How does a small helical protein grip a surface where aromatic rings and aliphatic patches alternate with histidines, threonines and arginines? This site on a bacterial DUF5666 domain-containing protein presents greasy, hydrogen-bonding and charged groups side by side. All structures here are computed rather than measured, so every effect on binding is a prediction.

The target: MRILINCLTLLGLITHVMNADAHHSFAAEFSYELFGTKEGEVVEVHYVNPHTRVFIAVTNENGEKEIWDAQTHAVTTLLRAGWRRDTLKVGERITLQGNLGLENSRKLWIRTMTLENGTVITPDS

The starting 68-residue minibinder: DEEMVIEVFEKQSIEELRALIAFMERNYDLLKNDPNIPPEEKMMMDGPEDYAIDIRLAKEVLAAKEAQ

Modelled complex:
Amino acid sequence: MRILINCLTLLGLITHVMNADAHHSFAAEFSYELFGTKEGEVVEVHYVNPHTRVFIAVTNENGEKEIWDAQTHAVTTLLRAGWRRDTLKVGERITLQGNLGLENSRKLWIRTMTLENGTVITPDS
Amino acid sequence: DEEMVIEVFEKQSIEELRALIAFMERNYDLLKNDPNIPPEEKMMMDGPEDYAIDIRLAKEVLAAKEAQ
């Protein structure tokens, strides 16, 4: 039972990774040309491989909070850039600069992250 | 620092680790062998030295899980 569930999860991950070669490719999710800055409160951090994700609540022009899904590199790359598991906390206000997601998807590929204390992290590779 | 990376891999299932290792090995091989990767595709890739670390550690964790 557990093996079958794990196999289905793996098959879904493999299918997602194979479809996500198209979807994990930068051009499938993000605009190379649209660059933006989003400031907001950290709601959730998935410190995971192959890409870490940060969800922030951004207040739009109508005063409404929108959840932005910000992606970045693998944990090893983040550690090299000074981003450890406890570097970023839920509730912290941060500023993200990066490439925006396609079709107003409220996604961002993180090029620069500025922490509440002013520390700047650039995860790049 | 490797301990934190190991902890991340330890939370993943055997099946997730196998898929992840395959993904990382493909990207590592592309970086090593393909001089024509479009810059925008490299944006989401890690450096080859980081892939090498991650592949080694993920395989170690996988082997430990399979031995149980």
């Amino acid at each position: 039972m557990r093996i079958l569930i794990n196999c289905l999860t793996l098959l879904g991950l493999i299918t997602h990774v194979m479809n996500a070669d198209a979807h994990h490719s930068f051009a499938a999710e993000f605009s190379y040309e649209l660059f933006g800055t989003k400031e907001g409160e950290v709601v959730e951090v998935h410190y995971v491989n192959p890409h870490t994700r940060v969800f922030i609540a951004v207040t739009n022009e109508n005063g409404e909070k929108e959840i932005w899904d910000a992606q970045t590199h693998a944990v090893t790359t983040l550690l090299r850039a000074g981003w450890r598991r406890d570097t970023l906390k839920v509730g912290e206000r941060i500023t993200l600069q990066g490439n925006l997601g396609l079709e107003n998807s409220r996604k961002l590929w993180i090029r620069t992250m500025t922490l509440e204390n002013g520390t700047v992290i650039t995860p790049d590779s | 620092d490797e301990e934190m990376v190991i902890e991340v891999f330890e939370k993943q299932s055997i099946e997730e680790l196998r898929a992840l290792i395959a993904f990382m090995e493909r990207n590592y091989d592309l970086l090593k062998n393909d001089p024509n990767i479009p810059p925008e595709e490299k944006m989401m890739m890690d450096g080859p030295e980081d892939y090498a670390i991650d592949i080694r550690l993920a395989k170690e964790v996988l082997a430990a899980k399979e031995a149980q």

The binder has four helices. Each variant is built on the running best, initially this starting design, and its changes carry forward only if it does better.

With Val5→Met and Asp46→Asn, interaction with the target is predicted to be strongly disfavoured. Val5 in helix 1 rests against target Thr76, while Asp46, in the loop between helices 3 and 4, hydrogen-bonds to target His73 and Thr77. The variant finds no reliable placement, and either change could be responsible.

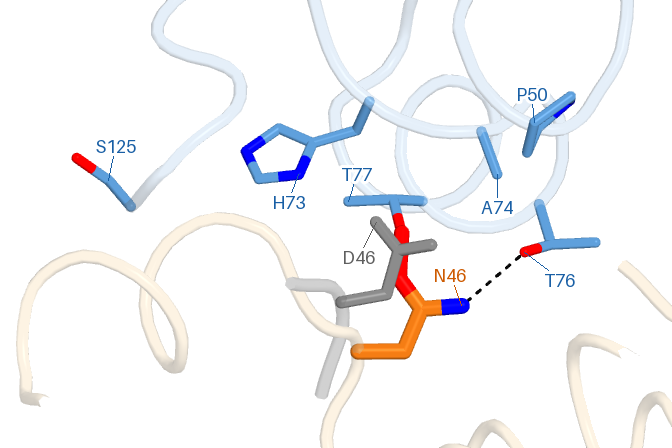
Asp46→Asn, with the old side chain gray, the new one orange, and target residues including His73 and Thr77 blue. In every panel, a dashed line is a polar contact in that particular model; the text follows the consensus of the predictions, so the two can differ.

The Leu20→Pro and Asp50→Arg variant loses predicted strength against the running best. Asp50 in helix 4 makes a salt bridge with target Arg80 and a hydrogen bond to target Thr77. Arginine forfeits both and brings like charges together. Proline still touches target Pro50 but may strain helix 2.

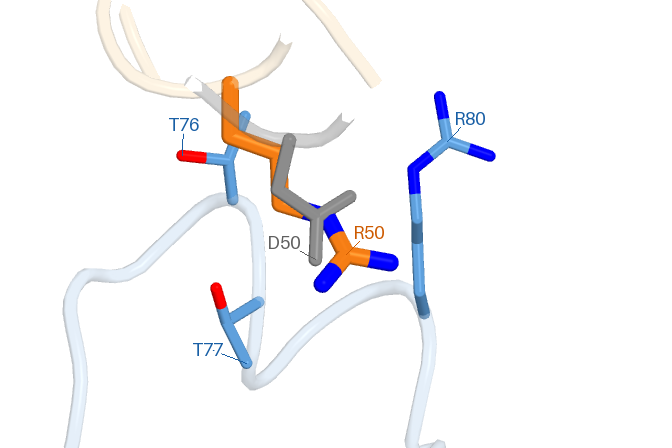
Asp50→Arg beside target Thr76, Thr77 and Arg80.

Consider Asp46→Leu: predicted affinity is sharply lowered. Leucine touches target Ala74 but cannot hydrogen-bond to His73 or Thr77, and the backbone bond from binder Met45 to target His73 also goes. This lone change suggests that the loop needs its polar anchor.

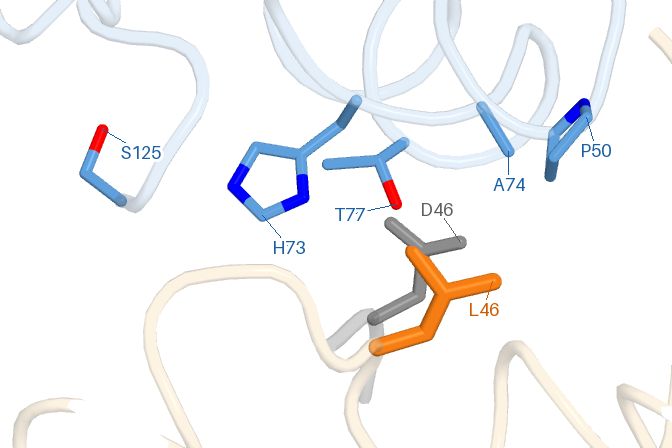
Asp46→Leu near target His73, Ala74 and Thr77.

Under Phe9→Arg and Glu15→Arg, modelled binding is heavily disfavoured. Phe9 in helix 1 lies against target Asn49, whereas Glu15 in helix 2 has no steady partner. Losing the ring may matter, but without a dependable bound structure the cause stays open.

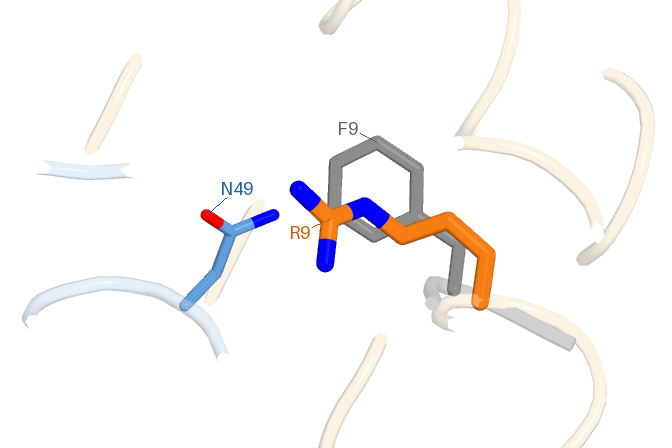
Phe9→Arg near target Asn49, with the variant laid onto the earlier design's pose.

The Glu15→Leu variant roughly keeps the predicted strength of the running best. Neither side chain holds on to the target. Binder Met45 loses its backbone bond to target His73, so that bond alone seems dispensable.

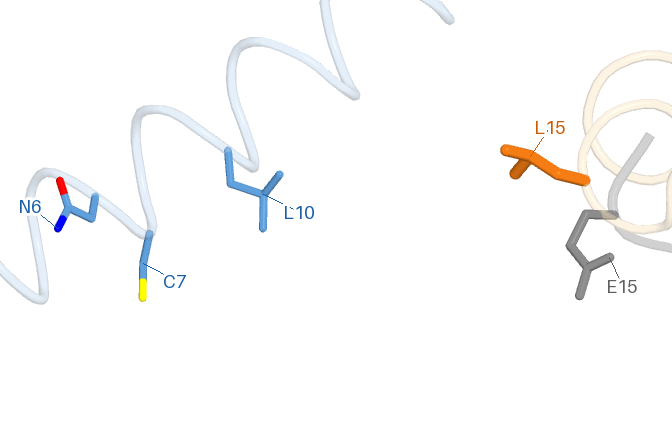
Glu15→Leu with target Asn6, Cys7 and Leu10.

Take Gln12→Phe with Glu40→Trp: computed affinity falls steeply. Loop residue Gln12 only grazes target Asn49, and Glu40 in helix 3 leans on target Tyr32. The bulky rings may be hard to accommodate, though no trustworthy complex emerges to show it.

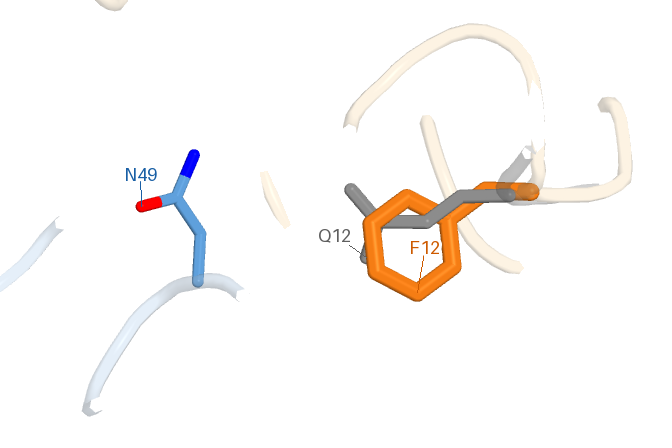
Gln12→Phe near target Asn49, with the variant laid onto the earlier design's pose.

With Met44→Gln and Ile53→Val, predicted binding is essentially unaffected. Met44 in helix 3 nestles among target His24, Ser25, Phe26, Phe30, His51 and Trp109. Glutamine retains Phe26, Trp109 and the backbone bond to His51, which may be what counts. In helix 4, valine reaches target Thr76 just as isoleucine does.

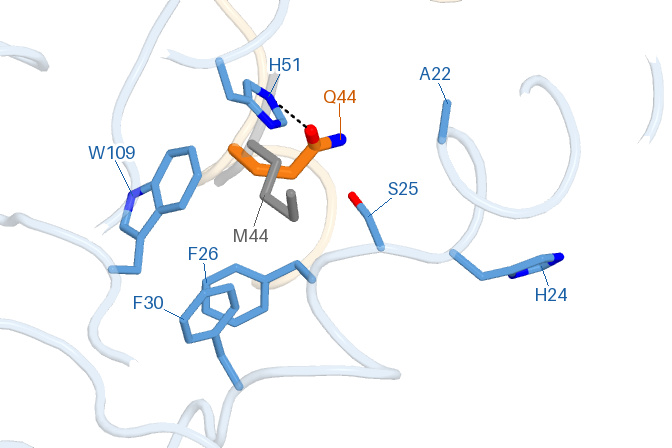
Met44→Gln among target residues including Phe26, His51 and Trp109.

The Gly47→Met variant holds about the same modelled strength. This loop position makes no lasting target contact with or without a side chain, and the backbone bond from binder Met45 to target His73 again disappears at no evident cost.

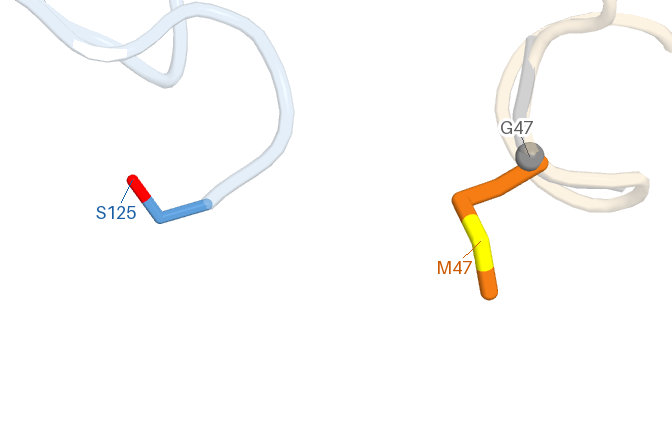
Gly47→Met with target Ser125.

Consider Arg26→Gly and Asp54→Asn: expected affinity is lowered. In helix 4, asparagine preserves aspartate's hydrogen bond to target Thr76, while position 26 stays off the interface. Binder Met4 loses target Leu79 and Arg84. Glycine might loosen helix 2, but the contacts at the changed positions do not explain the drop.

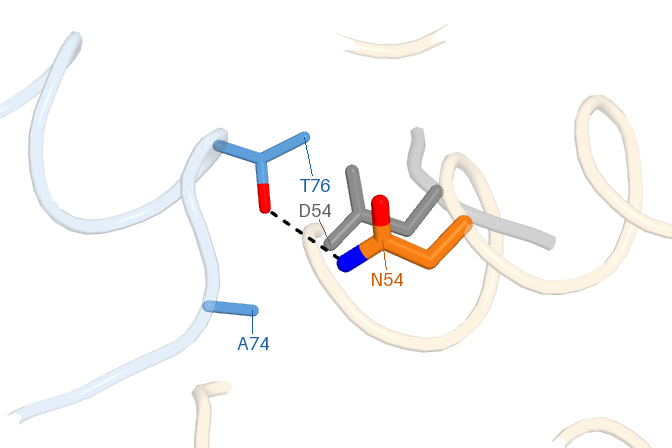
Asp54→Asn beside target Ala74 and Thr76.

Under Glu15→Ala and Met44→Pro, interaction is predicted to be strongly disfavoured, and no convincing complex forms. Proline lacks an amide hydrogen and restricts the backbone, so it plausibly distorts the end of helix 3, where Met44 bonds to target His51.

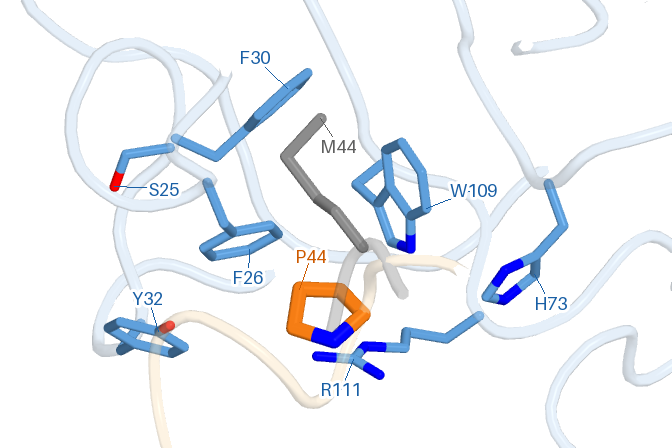
Met44→Pro among target residues including Phe26, Tyr32 and Trp109.

The Glu40→Tyr and Asp46→Tyr variant loses a great deal of predicted strength. Large rings replace the acid against target Tyr32 and the acid bonded to target His73 and Thr77. The binder's placement becomes uncertain, and the earlier leucine result makes position 46 the likelier cause.

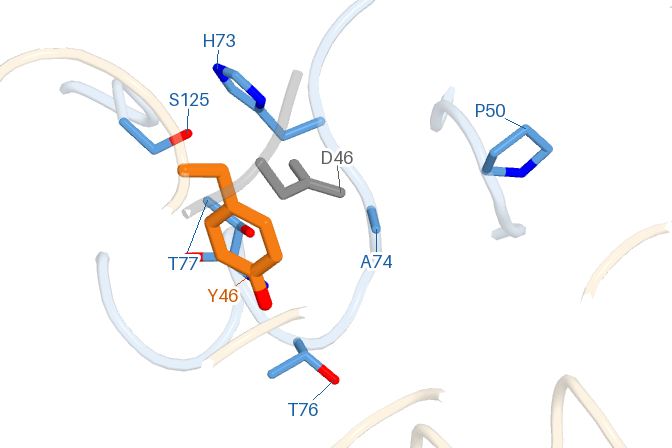
Asp46→Tyr near target His73 and Thr77, with the variant laid onto the earlier design's pose.

Take Asp29→Glu with Met43→Ser: modelled affinity drops. Position 29 in helix 2 has no steady partner, but Met43 in helix 3 lies against target Phe26, Tyr32, Trp109 and Arg111. Serine trades that packing for a hydrogen bond to Arg111 and a backbone bond to target His73, while binder Met44 loses target His51. The new bonds seem a poor substitute for nonpolar bulk.

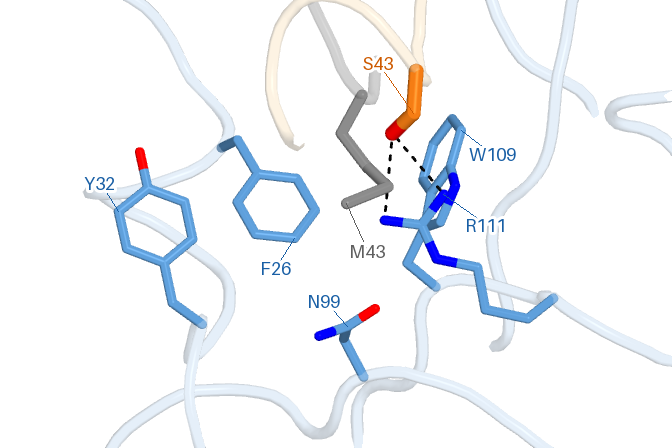
Met43→Ser with target Phe26, Tyr32, Trp109 and Arg111.

With Glu15→His, computed binding is about unchanged. Histidine, like glutamate and leucine, finds no consistent target contact here, suggesting a tolerant position.

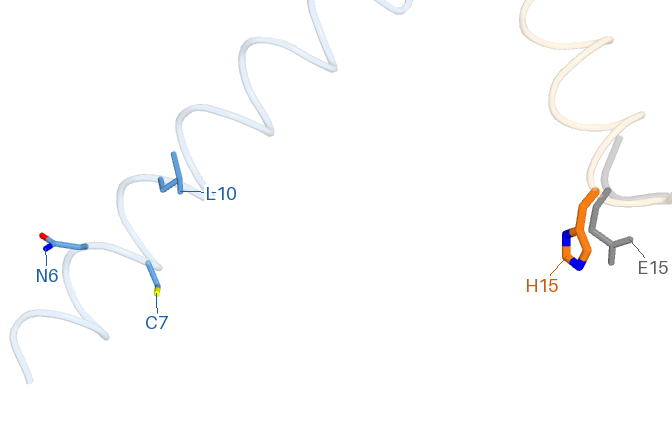
Glu15→His with target Asn6, Cys7 and Leu10.

The Glu15→Leu and Asp54→Thr variant is predicted to bind far more weakly. Threonine keeps the hydrogen bond to target Thr76 but no longer fits snugly against it. Further away, binder Met43 loses target Phe26 and Trp109, and binder Met44 loses its bond to target His51. Since Glu15→Leu alone is neutral, threonine is the probable cause, perhaps because its branched side chain suits helix 4 poorly.

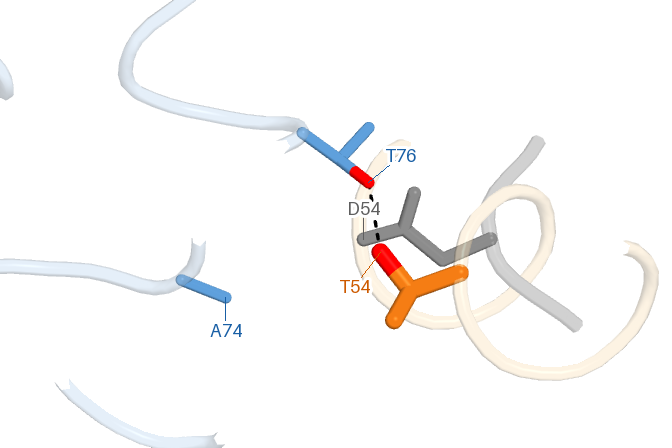
Asp54→Thr beside target Ala74 and Thr76.

Consider Glu15→Phe and Asp46→Ile: expected affinity is greatly lowered, with no reliable docking. Isoleucine cannot reproduce aspartate's bonds to target His73 and Thr77. Given the tolerance seen at position 15, the inference again points to position 46.

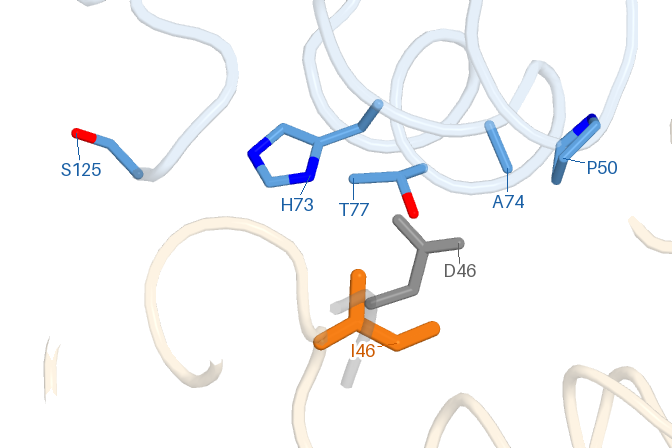
Asp46→Ile near target His73, Ala74 and Thr77.

Under Lys11→Ala and Met44→Ile, interaction is predicted to be favoured. Alanine removes a positive charge in helix 1 that sits close to target Arg85. Isoleucine keeps target Phe26, Trp109 and the backbone bond to His51, and adds Ala27. Less repulsion, a better fit or both could explain the gain, and both changes carry forward.

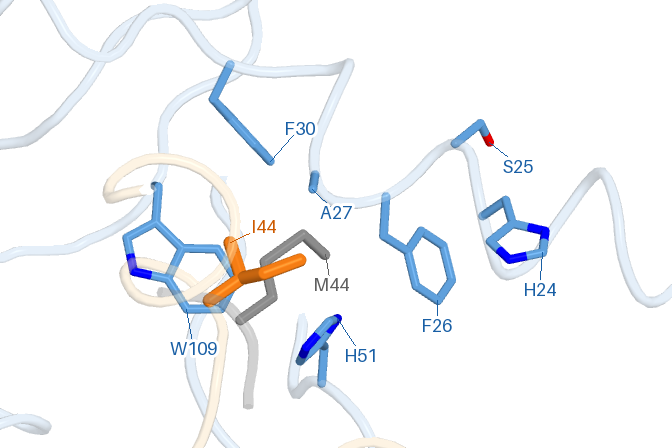
Met44→Ile with target Phe26, Ala27, His51 and Trp109.

The Met4→Trp variant gains predicted strength over the new running best. In that design, Met4 in helix 1 touches target Tyr47 and Leu79. Tryptophan also reaches Val75, Arg84 and Arg85, its broad ring probably covering this patch more fully. Binder Glu7 gains a salt bridge with target Arg85, and binder Val8 settles against target Tyr47 and Val48. The change is kept.

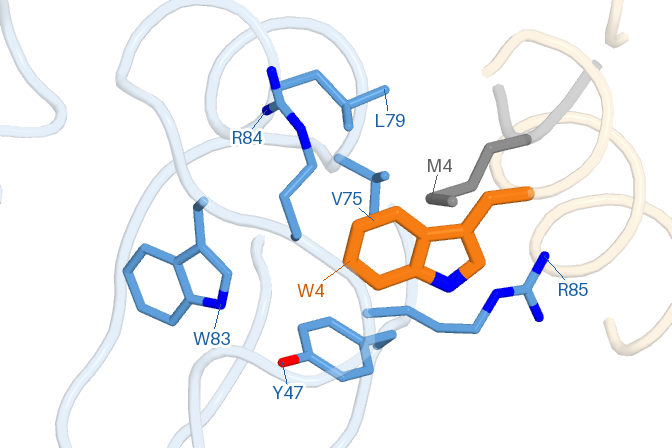
Met4→Trp with target Tyr47, Val75, Leu79, Arg84 and Arg85.

Take Val8→Tyr with Glu15→His: computed affinity falls sharply. Tyrosine leaves target Tyr47 and Val48 for Val75, Thr76 and Leu79, and hydrogen-bonds to Asn49. The whole binder shifts, pulling its Trp4 off target Tyr47, Val75 and Arg85. Glu15→His is neutral in the starting design, so tyrosine is probably too large for this spot in helix 1.

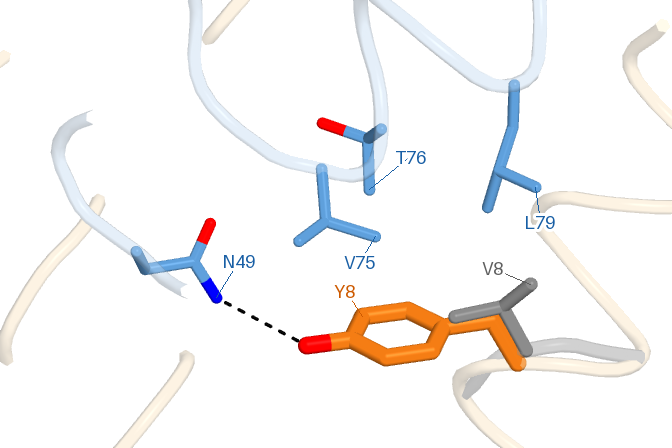
Val8→Tyr with target Asn49, Val75, Thr76 and Leu79, the old binder laid onto the new pose.

With Gln12→Asn and Phe23→Gln, modelled binding is favoured. In the running best, Gln12 touches target Val48 and bonds to the backbone of Asn49, while Phe23 in helix 2 rests on target His23 and Pro50. Asparagine only brushes target Asn49, and glutamine skims target His24 and Pro50. These lighter contacts do not explain the gain, but both changes are kept.

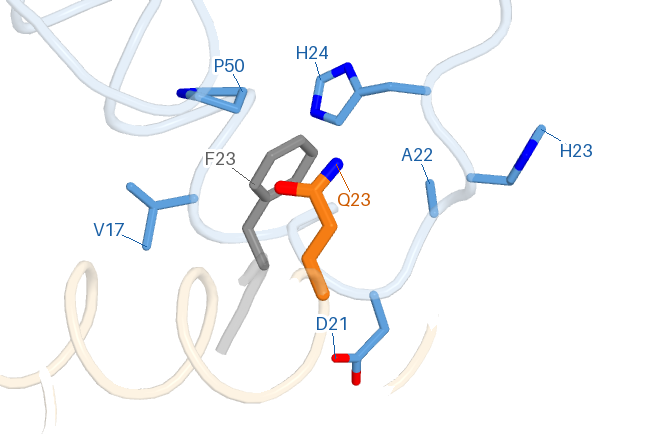
Phe23→Gln near target His23, His24 and Pro50.

The best design overall combines Met4→Trp, Lys11→Ala, Gln12→Asn, Phe23→Gln and Met44→Ile. It is predicted to bind far better than the start, with a confidently modelled interface.

Its sequence: DEEWVIEVFEANSIEELRALIAQMERNYDLLKNDPNIPPEEKMIMDGPEDYAIDIRLAKEVLAAKEAQ

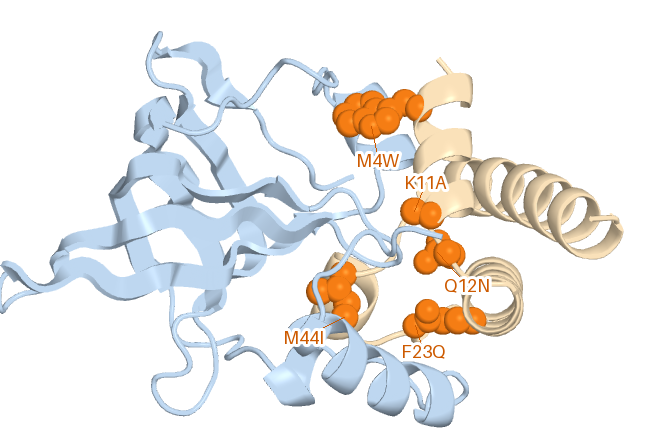
The final complex, with the target pale blue, the binder pale orange and side chains that differ from the start as orange spheres.

So what does this target want? In helix 1, the predictions favour a broad aromatic at position 4 against target Tyr47, Val75 and Leu79, and a compact nonpolar residue at position 8. Near target Arg85, they favour the binder's acidic Glu7 and perhaps no positive charge at position 11. In helix 3, a long nonpolar side chain at position 43 appears to suit target Phe26, Tyr32 and Trp109. Position 44 accepts methionine, glutamine or isoleucine, each with a backbone bond to target His51.

On the polar side, the predictions favour keeping three binder aspartates: Asp46 for target His73 and Thr77, Asp50 for target Arg80, and Asp54 for target Thr76. The case is firmest for Asp46, since every variant replacing it fares far worse. Paired changes also argue against proline in the contacting helices, arginine facing target Arg80, and extra bulk at binder positions 8 and 40.